Our starting design was a 72-residue minibinder that laid two helices against a CARD domain-containing protein from the sponge Amphimedon queenslandica.

The target: MNYATLVDAITNNLYRVTNGLYAKGLIPMETVSHIQTANAISDIVKSGQLMSVLQKQLEASSTPEQYLTEVCHILINQQHRTLTDIATSILHQLGKSKLVNVGSHTALPSPLHDESKAPVTNRR

The starting binder: DSDKKKVRFELRILRRWARVYQGRLDRYKRELKKNPDNSGVNATLKLIIIFIRAIIKILEPFIDELIRILKS

Modelled complex:
């Protein structure tokens, strides 16, 4: 991955990701306003600020697995390879990090379900 | 010159983020080990750890590319 491609992935998608997250109620309006109006701050710094907000929202969420999943869907919707790779890495690790409740109430996951390998479009 | 100055500035910022997120990762891993029997807290800590690992994975190739540009 070269520098121009990586910068493009972060900076050109920053505003689309920010707006998508807000439309789904995943970040507060204060974050959107800051990112859109802070013209003296580089987009790379703004991206770091967005990541910090996402971490805080995740820490505060009553449904953190669902929160992460929704964030990942926003990233995939940008149809950018770097963002999709990030999102799929997170989703993959969520499948490995089964919570007790997830495992219990989905105790249906026999080998037939292939340990819940039938999620996305049955791509499980 | 001026392009390399921008690259050095951005590299400094990204290295600071990497240190911050690595420190947070280490802290959350320690918290996870302190509370092995608290399944609710551990579930949340595991999710935060997953998120932070993804951030670090984003930063590494970007940092490497900026270093390569400065060496060229």

No experiment stands behind these structures or binding outcomes; all are computed predictions.

The binder's second helix supplied most of the hydrophobic contact, from Leu47 and Phe51, both against target Leu68, along to Phe62 against target Ile10. Its first helix added hydrogen bonds to target Tyr3, Gln55 and Glu59. A script chose the swaps, making each on the best design so far, which we'll call the reference.

## Trial 1: Position 47

We began with isoleucine in place of Leu47, which rested against target Pro64, Glu65 and Leu68. The swap boosted predicted affinity and was kept. Isoleucine retained those neighbours and added target Leu58 and Leu94, so its branching probably suited this hydrophobic patch better.

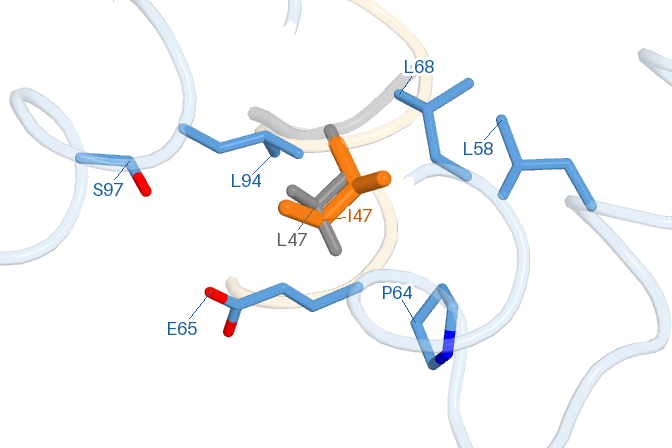
Isoleucine (orange) in place of Leu47 (gray), with target residues including Leu58, Leu68 and Leu94 in blue. In every panel, a dashed line is a polar contact in that particular model; the discussion ignores those that don't recur across predictions.

## Trial 2: Position 47

Next came glutamine in place of Ile47, amid those same target leucines. Computed affinity turned out far lower, and isoleucine stayed. The variant could not be placed reliably on the target, but burying a polar amide among leucines would plausibly be costly.

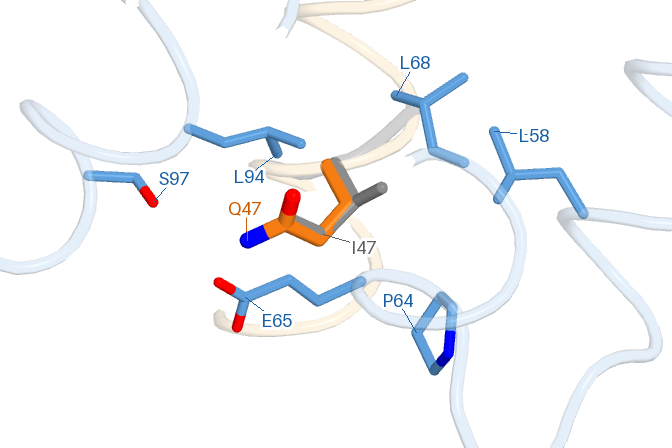
Glutamine in place of Ile47, laid onto the earlier pose, near target Leu58, Leu68 and Leu94.

## Trial 3: Position 48

One residue along, tyrosine went in place of Ile48, which touched target Leu58 and Glu59. Set against the reference, its modelled binding was superior, and tyrosine was carried forward. The ring met the same two residues, perhaps covering them more fully. The binder also shifted, its Lys6 and Glu10 gaining hydrogen bonds to the target backbone at Ala40 and Ser42.

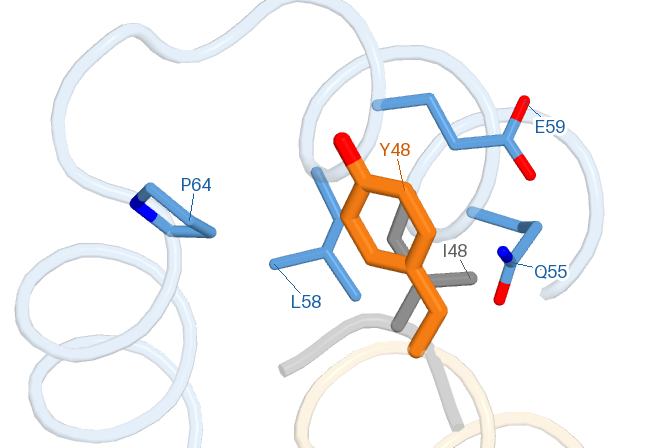
Tyrosine in place of Ile48, beside target Gln55, Leu58, Glu59 and Pro64.

## Trial 4: Position 10

On the first helix, arginine went in place of Glu10, which hydrogen-bonded to target Ser42 and touched Val45. The predicted complex was far less stable, so the swap was dropped. Arginine formed a salt bridge with target Asp8 and met Ile44, but the binder moved and the Ser42 bonds disappeared. A long, positive side chain apparently fitted poorly beside that target loop.

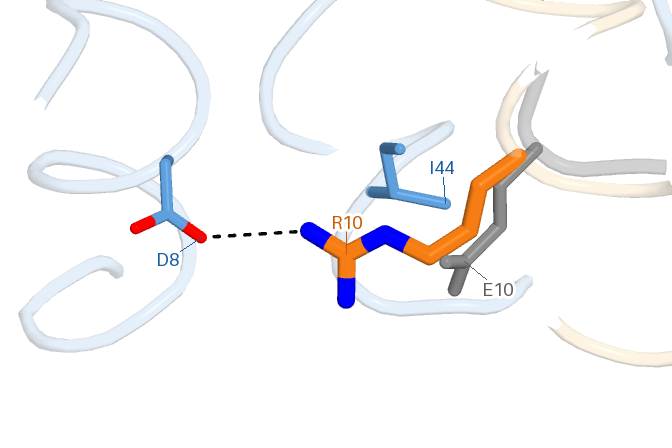
Arginine in place of Glu10, near target Asp8 and Ile44, with the old binder laid onto the new pose.

## Trial 5: Position 58

Tyrosine in place of Ile58 changed a residue nestled among target Ile10, Met51 and Ile86. With it, the binder was predicted to hold the target less firmly, and isoleucine remained. Tyrosine hydrogen-bonded to target Ser47 but left Ile10, and the pose shifted at the expense of the bonds to the target backbone at Ala40 and Ser42. The ring may have been too bulky here.

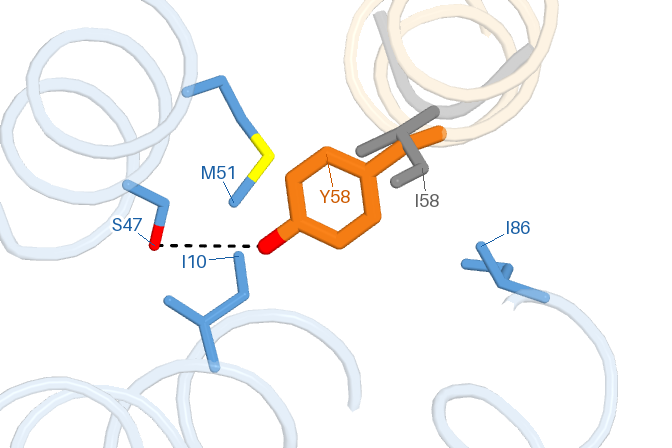
Tyrosine in place of Ile58, among target Ile10, Ser47, Met51 and Ile86.

## Trial 6: Position 52

Then came threonine in place of Ile52, which leaned on target Gln55. This swap compromised predicted affinity and was set aside. Threonine hydrogen-bonded to Gln55, as did binder Arg24 and Tyr28, but the binder shifted, losing its bond to the backbone of target Ser42 and the contact between its Ile58 and target Ile10. Those losses may have outweighed the new bonds.

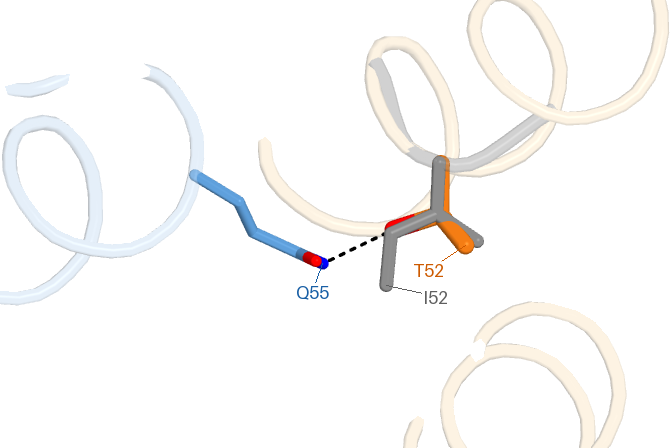
Threonine in place of Ile52, beside target Gln55.

## Trial 7: Position 61

This trial put tryptophan in place of Pro61, a neighbour of target Tyr3 and Leu6. Computed affinity came out higher, giving us a new reference. Tryptophan itself touched only Leu6, but binder Leu14 now reached target Ile44, and binder Leu66 and Ile69 reached target Tyr3. Proline disrupts a helix's backbone hydrogen bonding, so removing it may have mattered more than adding the ring.

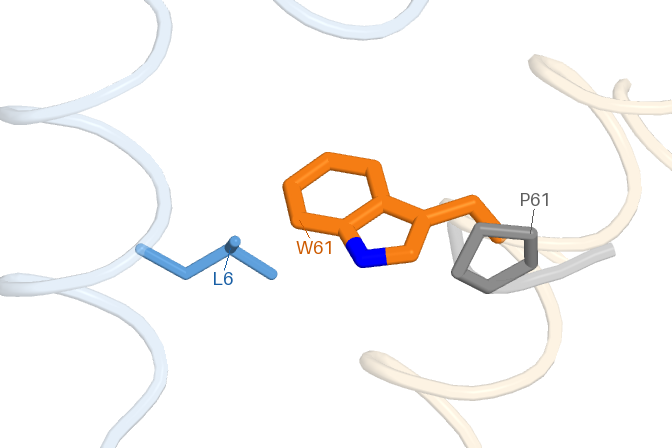
Tryptophan in place of Pro61, near target Leu6, with the old binder laid onto the new pose.

## Trial 8: Position 10

Aspartate went in place of Glu10, which by now hydrogen-bonded to target Tyr3 and Ser42. The modelled complex was more stable, and aspartate was adopted. It kept both partners while its packing moved from target Tyr3 to Val45. A shorter acid probably made these bonds with less flexibility to give up.

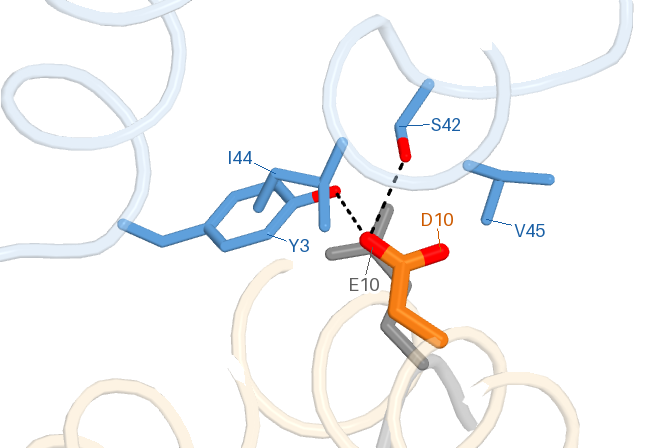
Aspartate in place of Glu10, with target Tyr3, Ser42, Ile44 and Val45.

## Trial 9: Position 62

Next was methionine in place of Phe62, whose ring lay against target Ile10, Ile44 and Ser47. The binder was expected to grip less firmly, so phenylalanine stayed. Methionine only grazed target Ile44 and Met51, suggesting that a slim, flexible chain could not fill the ring's space.

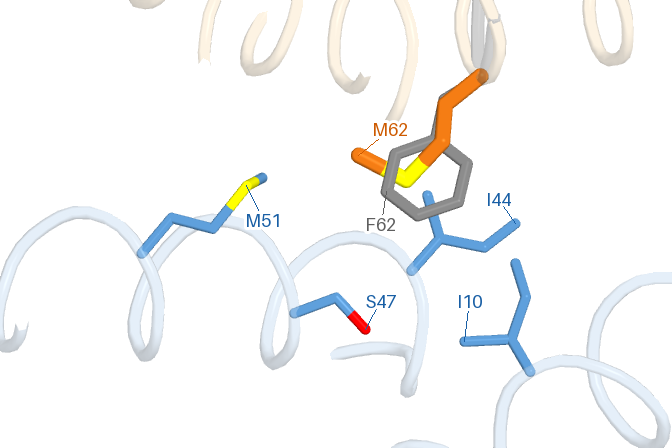
Methionine in place of Phe62, with target Ile10, Ile44, Ser47 and Met51.

## Trial 10: Position 48

Methionine was also tried in place of Tyr48, which covered target Leu58 and Glu59 and now hydrogen-bonded to the latter's backbone. Against the reference, predicted binding was far inferior, and tyrosine was retained. Methionine touched target Gln55, Leu58 and Glu59 without that bond, and binder Ile47 lost target Leu94. The ring and its hydroxyl likely helped seat this end of the helix.

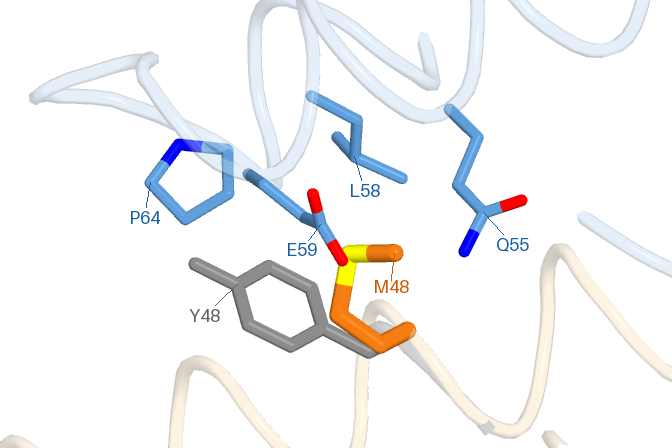
Methionine in place of Tyr48, beside target Gln55, Leu58, Glu59 and Pro64.

## Trial 11: Positions 46, 61 and 64

Three swaps arrived together: arginine in place of Lys46, alanine in place of Trp61 and glutamate in place of Asp64. Of the old residues, only tryptophan had a steady partner, target Leu6. The combination raised predicted affinity, and all three were kept.

Arginine brushed target Ser97, Val100 and Asn101, alanine met Tyr3 and Leu6, and glutamate met Tyr3, while binder Asp10 lost its bond to that tyrosine. We cannot credit any single swap, though position 61 evidently did not need a large ring.

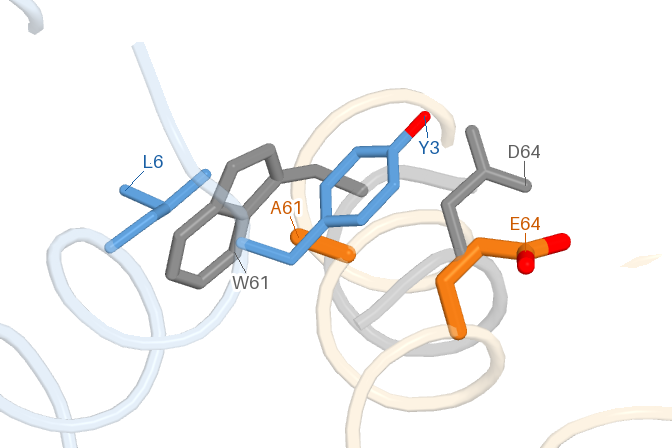
Alanine in place of Trp61 and glutamate in place of Asp64, near target Tyr3 and Leu6.

## Trial 12: Position 17

Phenylalanine went in place of Trp17, which lay across target Val45, Gly48 and Gln49. Computed affinity was essentially unchanged, and the reference stood. The smaller ring lost Val45, but binder Tyr21 gained a hydrogen bond to target Ser52, possibly compensating.

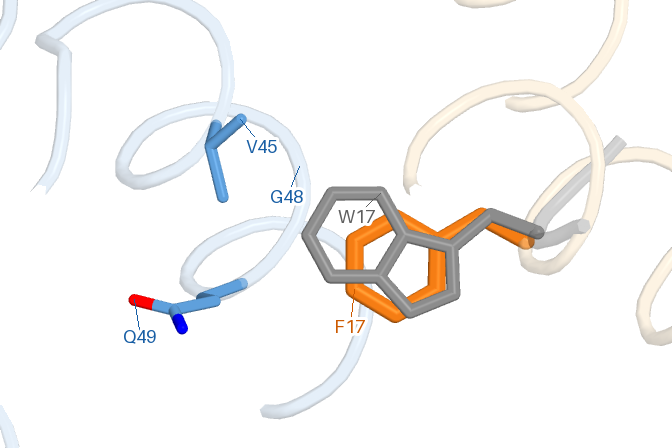
Phenylalanine in place of Trp17, with target Val45, Gly48 and Gln49.

## Trial 13: Position 65

Then came alanine in place of the binder's Glu65, which touched target Ala4 and Val7. The predicted complex was about equally stable, so glutamate stayed. Alanine kept only Val7, which suggests that neither the charge nor the Ala4 contact contributed much.

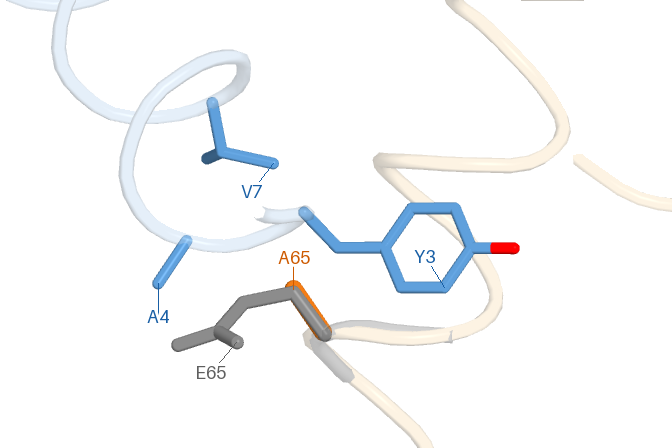
Alanine in place of binder Glu65, near target Tyr3, Ala4 and Val7.

## Trial 14: Positions 17, 32 and 48

This trial combined phenylalanine in place of Trp17, histidine in place of Leu32 and isoleucine in place of Tyr48. Tryptophan lay over target Gly48 and its neighbours, leucine had no lasting target contact, and tyrosine held target Leu58 and Glu59. The binder's predicted hold was far weaker, and none was kept.

The pose shifted, with phenylalanine on target Val45, Gly48 and Pro119, and histidine still unengaged. Isoleucine touched target Leu58, Glu59 and Leu108 but made no backbone bond. Earlier trials make the loss of tyrosine the leading suspect, although this one did not isolate it.

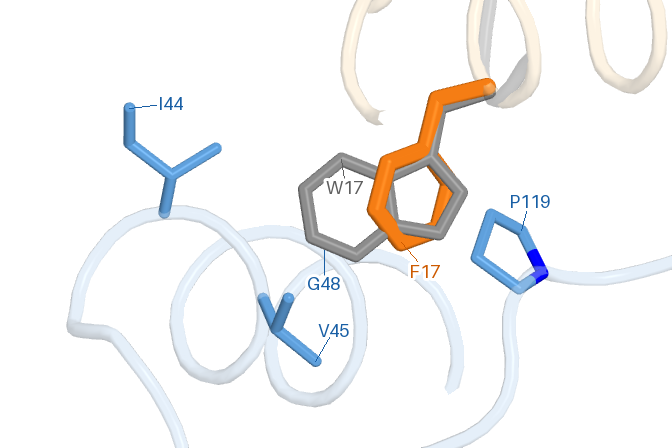
Phenylalanine in place of Trp17, near target Val45, Gly48 and Pro119, with the old binder laid onto the new pose.

## Trial 15: Position 64

Tyrosine went in place of Glu64, which rested on target Tyr3. Modelled binding was about indistinguishable from that of the reference, which remained. The new ring also rested on Tyr3, so its bulk seemingly added little.

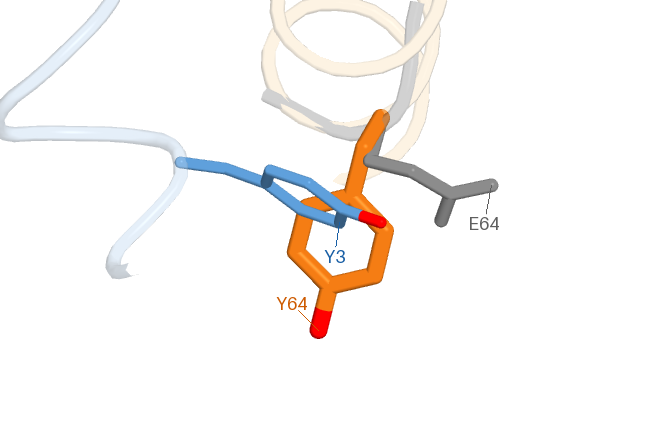
Tyrosine in place of Glu64, beside target Tyr3.

## Trial 16: Position 52

Threonine in place of Ile52 returned on the updated reference, where isoleucine still leaned on target Gln55. This time the swap roughly spared predicted affinity, but was not adopted. Threonine and binder Arg24 again hydrogen-bonded to Gln55, and binder Tyr21 bonded to the backbone of target Ser52. The pose held, which may explain why the earlier penalty did not recur.

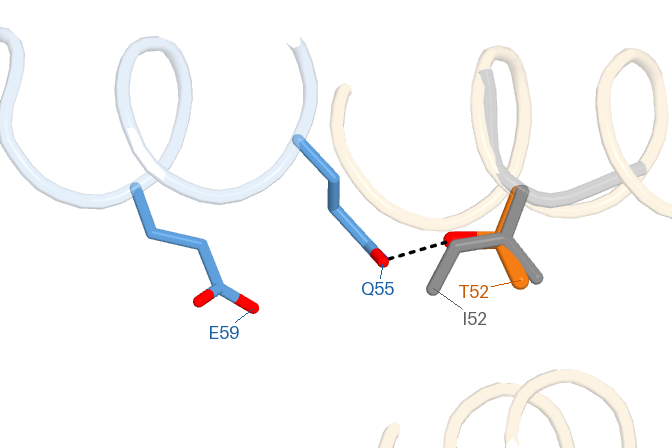
Threonine in place of Ile52, with target Gln55 and Glu59.

## What the predictions favored

The best design came from trial 11 and was predicted to bind far better than the start. It carried six changed residues: Asp10, Arg46, Ile47, Tyr48, Ala61 and Glu64.

Its sequence: DSDKKKVRFDLRILRRWARVYQGRLDRYKRELKKNPDNSGVNATLRIYIIFIRAIIKILEAFIEELIRILKS

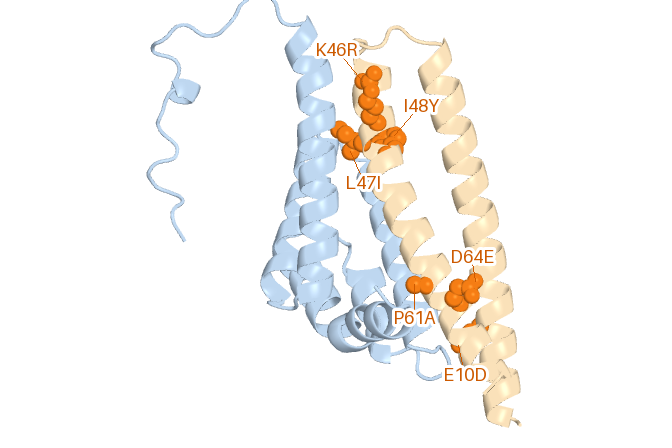
The final complex, with the target pale blue, the binder pale orange and side chains differing from the start as orange spheres.

So what did this target want? The predictions favored a hydrophobic face on the binder's second helix: branched Ile47 against target Leu58 and Leu94, Tyr48 bonding to the backbone of target Glu59, compact Ile58 against target Met51, and aromatic Phe62 against target Ile10 and Ile44. Binder Ile50, Phe51 and Ile55 shared that face but were never varied.

On the first helix, they favored a short acid at position 10, facing target Ser42, and accepted tryptophan or phenylalanine at 17. Binder positions 64 and 65 tolerated the swaps tried, while isoleucine was the safer choice at 52.

They argued against glutamine at 47, arginine at 10, tyrosine at 58, proline at 61, and giving up the rings at 48 or 62. A new hydrogen bond or salt bridge did not ensure better predicted binding when the surrounding fit suffered.